# Side-chain changes in an antibody Fv designed against RsfS

The target was the ribosomal silencing factor RsfS from Gammaproteobacteria, a protein that keeps the ribosomal subunits from joining. The site combined a polar loop, a cluster of aspartates, and a largely hydrophobic surface formed by the β-sheet and the helical C-terminal region.

Target sequence: MNSKQLLDFAIDKVDDMKARDIVKLDVRETSSITDYLVICSGNSKRHVQSIAEHVAKEARHAGETPLGHEGQDAGEWVLVDLGDVVVHVMQDQTRDFYDLEKLWG

Starting Fv: VH: EVQLVESGGGLVKPGGSLRLSCAASGFTFYTHLMHWVRQTPEKRLEWVATIRYDGKKKYFPDSVKGRFTISRDNAKNSLYLQMNSLRAEDTAVYYCARSLGALGALLDEAMGVWGQGTTVTVSS VL: DIVMTQTPLSLSVTPGQPASISCKSSQRLPSSKRFTFLNWYLQKPGQSPQLLIYYNSNRFSGVPDRFSGSGSGTDFTLKISRVEAEDVGVYYCMQDYKKPKTFGGGTKVEIK

In silico complex, binder last:
């Protein structure tokens, strides 16, 4: 997939799992890691884990094997690195605390 | 112990080419962004290039874009800078640098570990 | 390009006294509660640069707590609460918000 197709794919997969407050950010002028960020919320540790697992699993099946998958066990903030898109799945308190959207929003 | 060792510097005429190498050890090389930064004779620091862990994204300032290329060999823990069409203003000490953090860490691009540098002199 | 301007260019300090270095960016650097894309480096005589402070206020591993970073927007400050002999060298700020990544011109710190 190209980076825009991968962005749409990632948004679809977090949405499949009922992620809340899905935000997409274009970071191509700022980041040296990725082109787009997807930031979303889960309702609980388990929900966050389920969203991130779904994204990672579906990406593998689509031939977009994740470069990284961090924070899964703790379930407060899980990161799935798809290369051109990095997905952040967070519980609300953790999301508000780090406020990543202000860095690129 | 994390180490970065640059080599390949030297004296070169304007219009010439030079290839710098950086040998990495003491960490998992393929999980980090790698950078080249140069320090001019006036002691100014200038970012020169960045390469993503998988080698698929490469970034340069306009001053070197089209003349320099960056590459990495993750199997050999090595980073390279190919410098073509060299100019007097490219005279500097060239450092390789490793990102502060590893894979997917959005906030970890900072240049946490630096080599000792290799000197490039472009002079007629 | 984001231009980073440091003041003063040099600073002569009596050991044990505080020091303060200013860094101004030509554009606002966005910040979250904990992070701004502003880093500080020290280059000791005869050495390569070393990271001191990343993301405005986070000390790198092994950096003493007498070093602190603060500021927001376009105005940033590195403070050394009590300067020691090993703190001599040139201090550089660096923005990592937009490409090209850019450094300040440096501030030389000397012992009086």
């Amino acid at each position: 997939m190209n980076s825009k197709q991968l962005l749409d794919f990632a948004i679809d997969k977090v949405d499949d799992m009922k992620a809340r407050d899905i935000v997409k950010l274009d970071v191509r002028e700022t980041s040296s890691i990725t082109d787009y960020l997807v930031i979303c919320s889960g309702n609980s540790k388990r929900h966050v884990q389920s969203i991130a697992e779904h994204v990672a699993k579906e990406a593998r099946h689509a031939g977009e094997t994740p470069l990284g998958h961090e924070g899964q066990d703790a379930g407060e903030w899980v990161l799935v690195d798809l290369g051109d898109v990095v997905v952040h799945v967070m519980q609300d308190q953790t999301r508000d605390f780090y406020d990543l959207e202000k860095l690129w929003g | 112990e994390v180490q970065l060792v640059e080599s390949g510097g030297g004296l070169v005429k304007p219009g010439g080419s030079l290839r710098l190498s950086c040998a990495a050890s003491g960490f998992t090389f393929y999980t980090h962004l790698m950078h080249w930064v140069r320090q001019t004779p006036e002691k100014r620091l200038e970012w020169v290039a960045t390469i993503r862990y998988d080698g698929k994204k490469k970034y340069f300032p306009d001053s070197v874009k089209g003349r320099f290329t960056i590459s990495r060999d993750n199997a050999k823990n090595s980073l390279y800078l190919q410098m073509n069409s060299l100019r007097a203003e490219d005279t500097a000490v060239y450092y390789c640098a490793r990102s502060l953090g590893a894979l997917g860490a959005l906030l970890d691009e900072a240049m946490g570990v630096w080599g000792q540098g290799t000197t490039v002199t472009v002079s007629s | 390009d984001i231009v980073m301007t440091q003041t003063p260019l040099s600073l002569s300090v009596t050991p044990g006294q505080p020091a303060s270095i200013s860094c101004k960016s030509s554009q606002r650097l966005p910040s979250s509660k904990r992070f701004t894309f502003l880093n500080w480096y020290l280059q000791k005589p005869g050495q390569s640069p070393q990271l001191l402070i990343y993301y405005n206020s986070n000390r790198f591993s092994g950096v003493p707590d007498r070093f602190s970073g603060s500021g927001s927007g376009t105005d940033f400050t590195l403070k050394i609460s009590r300067v020691e002999a090993e703190d001599v060298g040139v201090y550089y700020c660096m923005q990592d918000y937009k490409k090209p990544k850019t450094f300040g011109g440096g501030t030389k710190v000397e012992i009086k």

None of these antibodies was made or assayed, so every structure and outcome here is a computed prediction. Binder residues carry HC or LC for the heavy or light chain and are numbered sequentially along each chain. Residues without a prefix belong to RsfS. Each step began from the parent sequence, meaning the best design up to that point.

## Step 1: Tyrosine in place of LC Phe35

Tyrosine in place of LC Phe35 left predicted affinity about the same, and the parent sequence stood. In CDR-L1, the phenylalanine had rested against Tyr98 and Leu103. The tyrosine kept only Leu103, while HC Tyr53 gained a hydrogen bond to Asp81. The added hydroxyl seemed tolerated but offered this hydrophobic patch nothing useful.

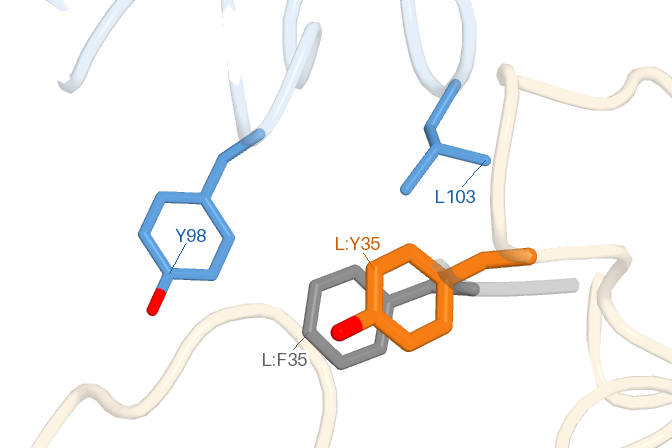
Tyrosine in place of LC Phe35, with the old side chain gray, the new one orange, and target residues Tyr98 and Leu103 blue. Here and below, any dashes link polar atoms that lie close in one sampled model; only those that persist from model to model count as bonds in the text.

## Step 2: Histidine in place of HC Lys57

With histidine in place of HC Lys57, predicted affinity fell, and the change was dropped. This CDR-H2 lysine had formed salt bridges with Asp35 and Asp84, which the histidine only grazed. HC Arg52 picked up a salt bridge to Asp35, but that apparently could not make up for a shorter, mostly neutral side chain facing the carboxylates.

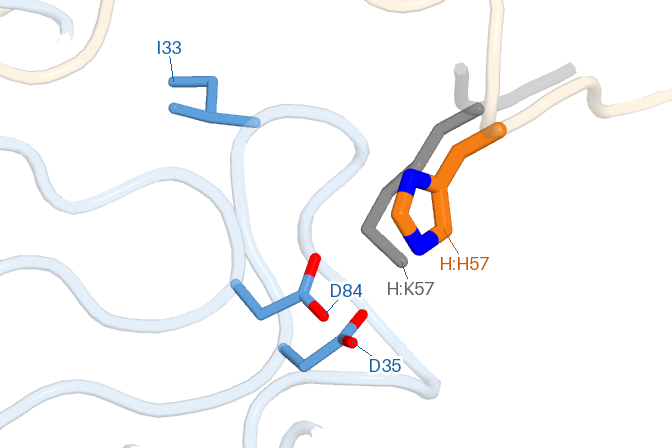
Histidine in place of HC Lys57, with target Ile33, Asp35 and Asp84.

## Step 3: Arginine in place of HC Thr50

Arginine in place of HC Thr50 came out behind in the prediction and was not kept. The CDR-H2 threonine had hardly reached Ser32, whereas the arginine lay against it and made a hydrogen bond. LC Lys101 also gained a bond to the Thr30 backbone. However, packing was lost between HC Tyr53 and Ile33, HC Leu106 and His88, and HC Glu109 and Ser32. Making room for arginine probably cost more than the new bonds returned.

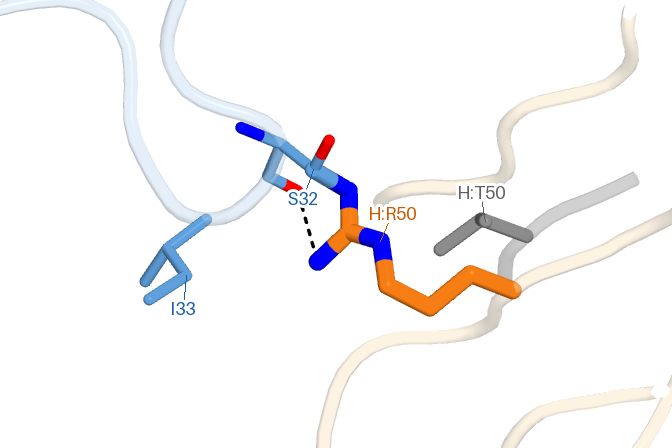
Arginine in place of HC Thr50, with target Ser32 and Ile33.

## Step 4: Arginine in place of HC Leu33

Predicted affinity fell with arginine in place of HC Leu33, so leucine stayed. From CDR-H1, it had covered both Ser32 and Ile33, while the arginine held only Ile33. HC Arg52 also lost its hydrogen bond to the Ile33 backbone, and HC Tyr53 moved from Ile33 to Leu67. The long, charged side chain seemed to unsettle its neighbours.

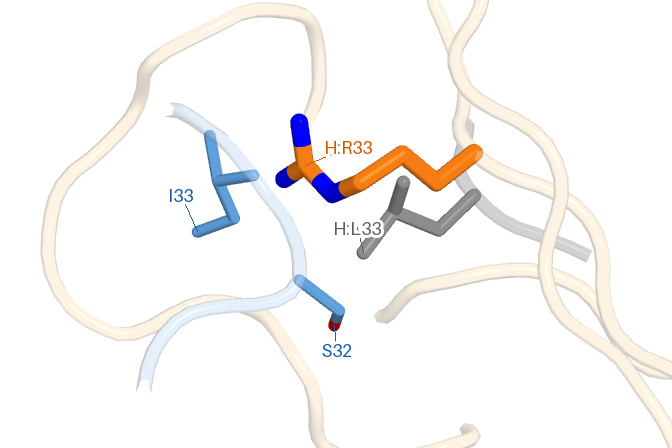
Arginine in place of HC Leu33, with target Ser32 and Ile33.

## Step 5: Phenylalanine in place of HC Leu33

Phenylalanine in place of HC Leu33 came out far behind in the prediction and was discarded. The Fv could no longer be placed reliably on RsfS, leaving no contacts to interpret. Taken with the arginine result, this suggested that the space beside Ser32 and Ile33 suited leucine's size and shape, and that hydrophobicity alone was insufficient.

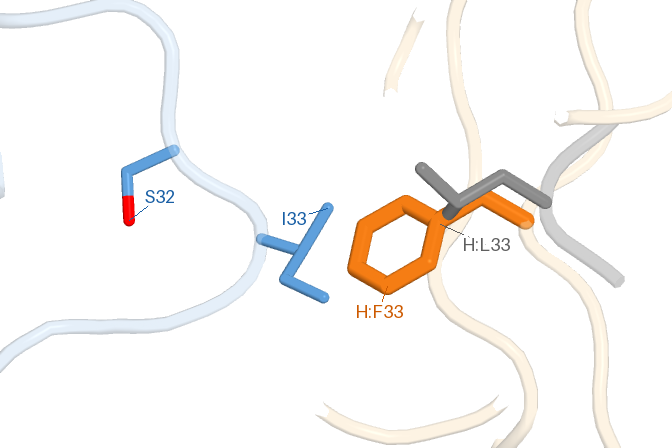
Phenylalanine in place of HC Leu33, with target Ser32 and Ile33.

## Step 6: Glycine in place of LC Lys99

With glycine in place of LC Lys99, predicted affinity fell sharply, and the parent sequence was retained. The CDR-L3 lysine had hydrogen-bonded to the backbone of Arg28 and Ser31, while its own main chain paired with that of Glu29. The variant gave no trustworthy binding geometry. Glycine presumably both removed the side-chain donor and loosened the loop.

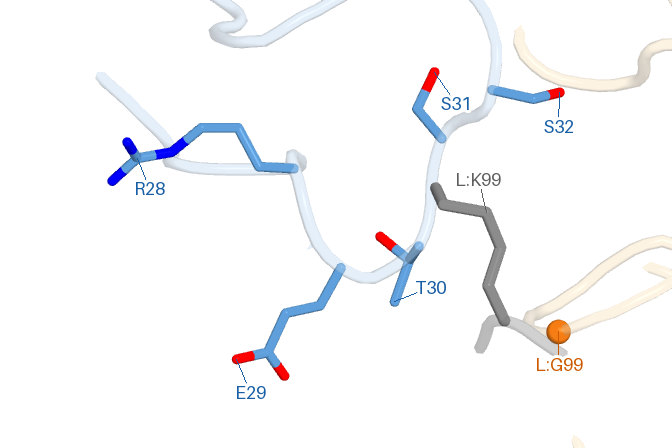
Glycine in place of LC Lys99, with the target loop from Arg28 to Ser32.

## Step 7: Tyrosine in place of HC Asp54

Tyrosine in place of HC Asp54 lowered predicted affinity and was set aside. The ring settled against Leu67, which the CDR-H2 aspartate had only brushed. Meanwhile, HC Arg52 gave up Gly83 for the backbone of Ser32 and Thr34, and HC Tyr53 came off Ile33. The new peripheral contact was probably not worth that rearrangement.

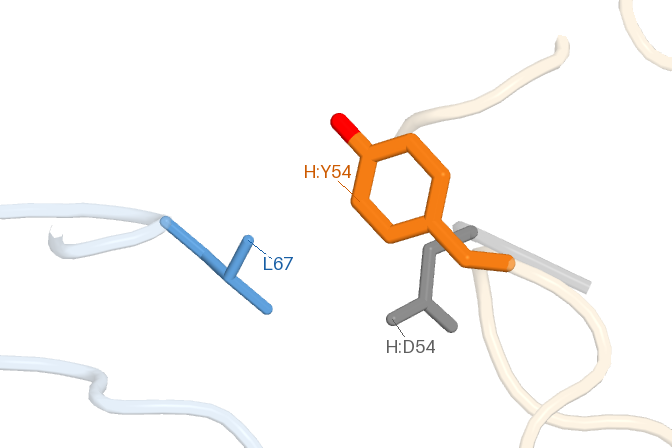
Tyrosine in place of HC Asp54, with target Leu67.

## Step 8: Serine in place of LC Thr36

Predicted affinity rose with serine in place of LC Thr36, and this became the parent sequence. The CDR-L1 threonine had made no consistent contact, and the serine only skimmed Leu103. Nearby, LC Ser32 lost its hydrogen bond to the Tyr98 backbone, and LC Arg34 stopped leaning on Tyr98. These contacts did not explain the gain, although removing the β-branch may have let the loop sit more easily.

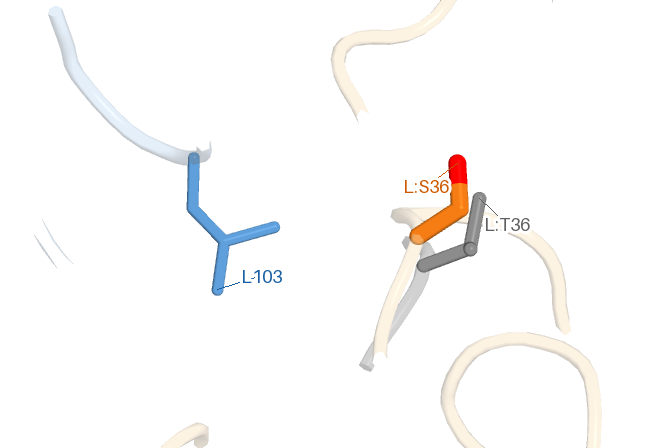
Serine in place of LC Thr36, with target Leu103.

## Step 9: Phenylalanine in place of LC Tyr97

Phenylalanine in place of LC Tyr97 came out about level in the prediction and was not adopted. Either ring at this CDR-L3 position lay against Thr30, which suggested that the hydroxyl contributed little.

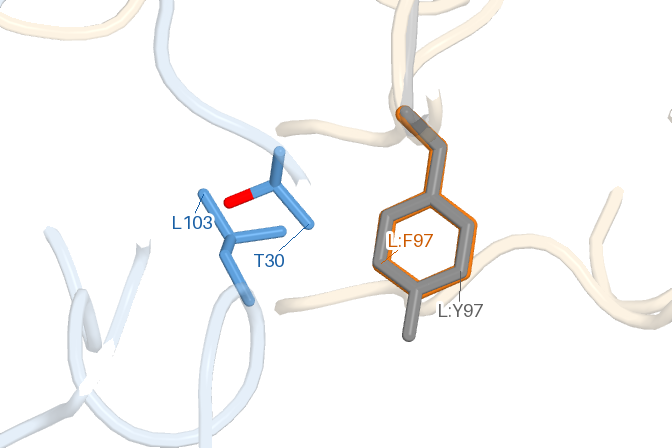
Phenylalanine in place of LC Tyr97, with target Thr30 and Leu103.

## Step 10: Arginine in place of LC Lys99

Arginine in place of LC Lys99 came out ahead in the prediction and was carried forward with LC Ser36. In the parent sequence, the lysine had bonded to the Ser31 backbone and paired main chains with Glu29, but no longer held Arg28. The arginine gave up the Glu29 pairing and bonded to the backbone of both Arg28 and Ser31. Its broad guanidinium group probably spanned the loop's carbonyls better than lysine's amine, a role glycine could not fill at all.

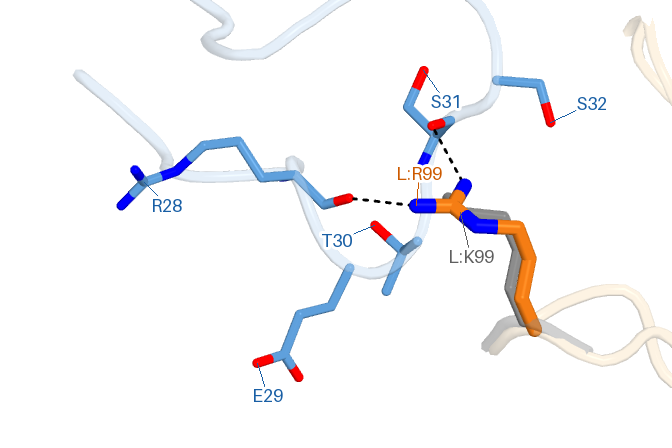
Arginine in place of LC Lys99, with the target loop from Arg28 to Ser32.

## Step 11: Proline in place of HC Ala105

With proline in place of HC Ala105, predicted affinity rose, and the change joined the parent sequence. The alanine had made only glancing contact with Ile33 and Leu79, whereas the proline nestled against Trp77 and Tyr98.

Contacts shifted across CDR-H3. HC Leu103 gained Ile33 and Leu79, and HC Glu109 closed against Ser31, while HC Leu106 left Leu100 and Trp104, and HC Leu107 left Leu103. Proline fits well against aromatic rings and restricts the backbone, so the benefit could have come from direct packing, a repositioned loop, or both.

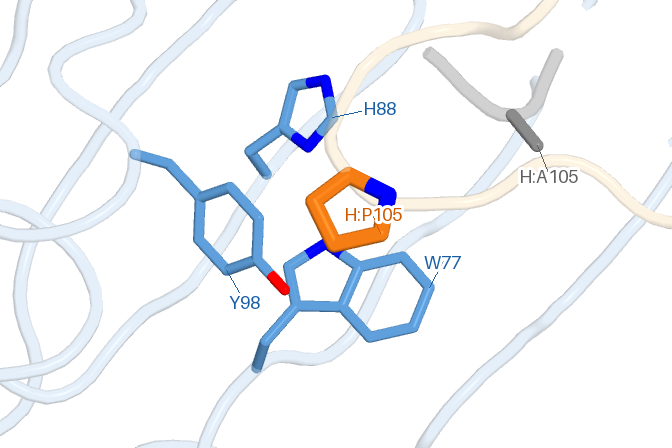
Proline in place of HC Ala105, with the old binder laid onto the new pose and target Trp77, His88 and Tyr98 shown.

## Step 12: Glutamate in place of HC Lys57

Glutamate in place of HC Lys57 sent predicted affinity steeply down and was rejected. The lysine had lain along Thr34 and paired with Asp35 and Asp84. Glutamate put a negative charge beside those same aspartates, most likely turning attraction into repulsion. Hydrogen bonds from HC Arg52 to Ile33, HC Tyr53 to Asp81 and LC Arg34 to Phe97 also disappeared. Like the histidine result, this pointed to a need for positive charge.

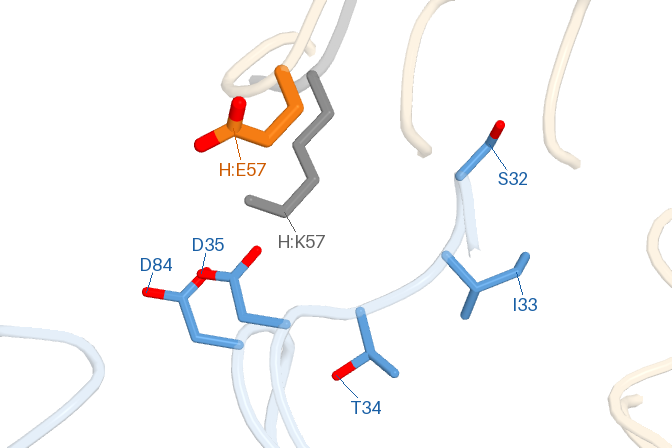
Glutamate in place of HC Lys57, with target Thr34, Asp35 and Asp84.

## Step 13: Phenylalanine in place of HC Leu107

Phenylalanine in place of HC Leu107 finished behind in the prediction, and leucine was retained. This CDR-H3 leucine had sat against Leu37 and Trp104, but the ring went to Ile33 instead. HC Glu109 lost its own packing there, though HC Tyr53 gained some against Asp81. The larger, flat side chain apparently fitted poorly where leucine had linked sheet and helix.

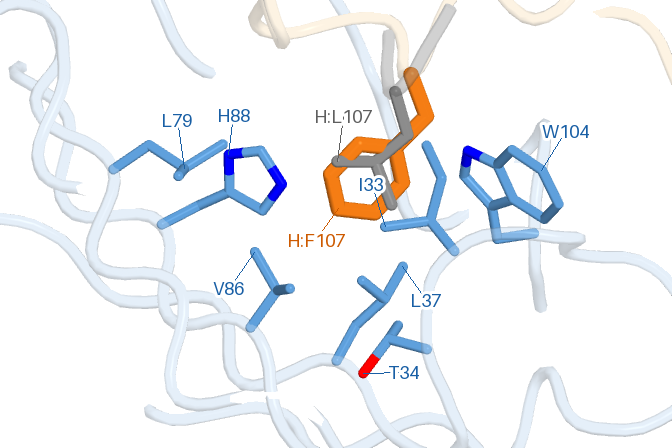
Phenylalanine in place of HC Leu107, with target residues including Ile33, Leu37 and Trp104.

## Step 14: Tyrosine in place of HC Arg52

Predicted affinity fell a long way with tyrosine in place of HC Arg52, and the change was dropped. The CDR-H2 arginine had lain against Ile33 and Gly83, hydrogen-bonded to both backbones and formed a salt bridge with Asp84. No dependable model of the complex emerged with tyrosine, plausibly because a neutral, rigid ring could not reproduce that network.

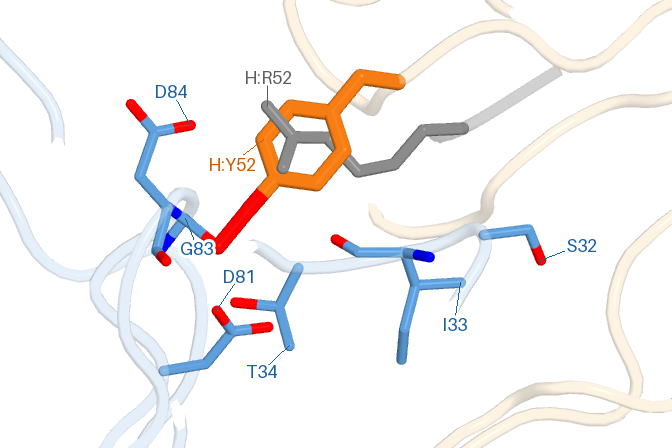
Tyrosine in place of HC Arg52, with target residues including Ile33, Gly83 and Asp84.

## Step 15: Isoleucine in place of HC Ala102

Isoleucine in place of HC Ala102 came out behind in the prediction and was not kept. The alanine had just reached Glu70, and the isoleucine found no lasting partner. HC Leu103 lost Ile33 and Leu79, and HC Leu33 lost Ser32, although HC Pro105 gained Leu79 and CDR-L1 added packing against Leu103. The cost was probably indirect, with the branched side chain shifting CDR-H3.

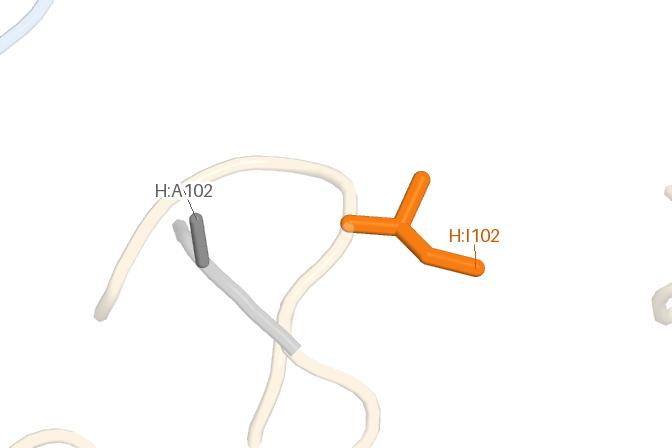
Isoleucine in place of HC Ala102, with the old binder laid onto the new pose and no target residue near enough to draw.

## Step 16: Threonine in place of HC Arg52

With threonine in place of HC Arg52, the design fell far behind in the prediction, so arginine stayed. Threonine made only a faint contact with Ser32, and the arginine's links to Ile33, Gly83 and Asp84 were gone. HC Lys57 also came off Thr34, and HC Tyr53 and LC Arg34 lost their hydrogen bonds to Asp81 and Phe97. That both a small and a large neutral residue fared badly argued for arginine's combination of charge, reach and hydrogen bonding.

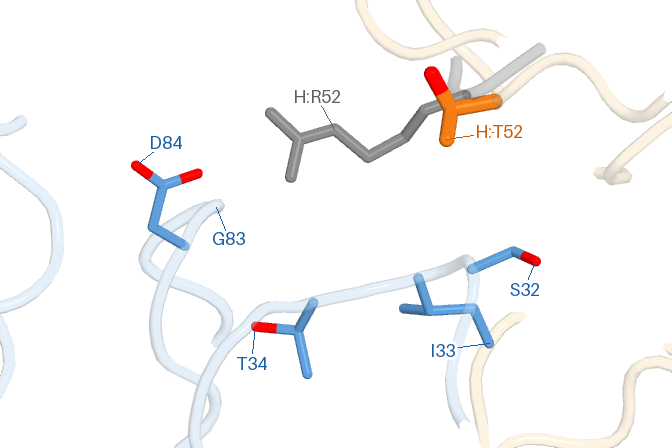
Threonine in place of HC Arg52, with target Ser32, Ile33, Thr34, Gly83 and Asp84.

## Step 17: Aspartate in place of HC Glu109

Aspartate in place of HC Glu109 left predicted affinity essentially unchanged, and the parent sequence stood. The CDR-H3 glutamate had hydrogen-bonded to Ser31 and Ser32 and rested against both serines and Ile33. The shorter aspartate kept only Ile33. The contacts did not explain why this cost so little, though such polar bonds may do little more than replace bonds to water.

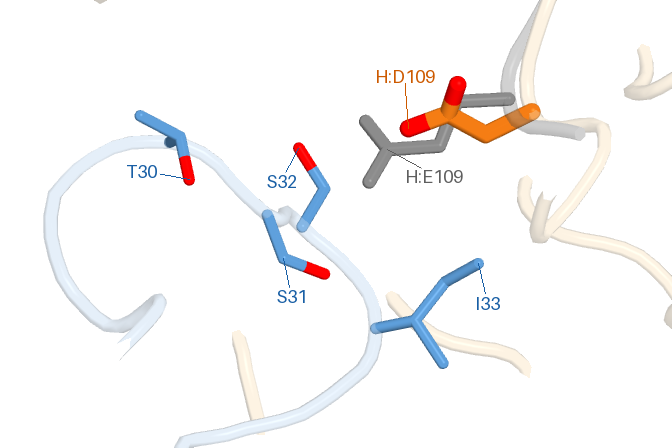
Aspartate in place of HC Glu109, with the target loop from Thr30 to Ile33.

## The final design

The best design carried serine in place of LC Thr36, arginine in place of LC Lys99 and proline in place of HC Ala105. It came out far ahead of the starting Fv in the prediction, with a confidently modelled interface.

Final Fv: VH: EVQLVESGGGLVKPGGSLRLSCAASGFTFYTHLMHWVRQTPEKRLEWVATIRYDGKKKYFPDSVKGRFTISRDNAKNSLYLQMNSLRAEDTAVYYCARSLGALGPLLDEAMGVWGQGTTVTVSS VL: DIVMTQTPLSLSVTPGQPASISCKSSQRLPSSKRFSFLNWYLQKPGQSPQLLIYYNSNRFSGVPDRFSGSGSGTDFTLKISRVEAEDVGVYYCMQDYKRPKTFGGGTKVEIK

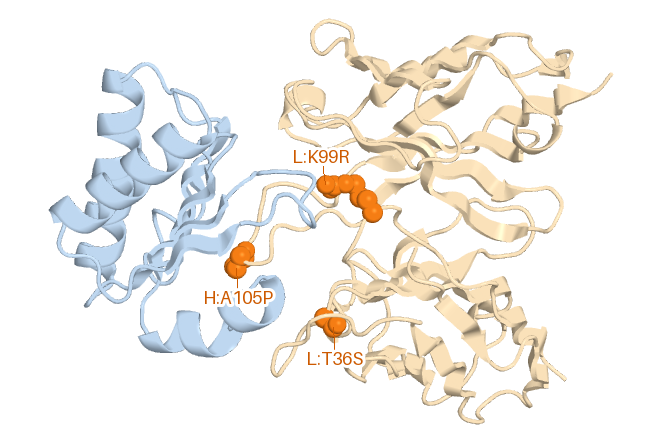
The whole final complex, with RsfS pale blue, the Fv pale orange, and side chains that differ from the start as orange spheres.

## What RsfS wants from a binder

The predictions favored long, positively charged side chains facing the target's loops: arginine at HC 52 for Asp84 and the backbone of Ile33 and Gly83, lysine at HC 57 for Asp35 and Asp84, and arginine at LC 99 for the backbone of Arg28 and Ser31.

For packing, they favored leucine at HC 33 against Ser32 and Ile33, proline at HC 105 against Trp77 and Tyr98, and leucine at HC 107 against Leu37 and Trp104. Serine was preferred to threonine at LC 36, for unclear reasons. Phenylalanine and tyrosine served about equally at LC 35 and LC 97, as did either acid at HC 109.

The predictions argued against removing the key positive charges or reversing the one at HC 57. They also disfavored the bulkier residues tried at HC 33, 50, 54, 102 and 107, where any new contacts came with the loss of existing ones around Ile33.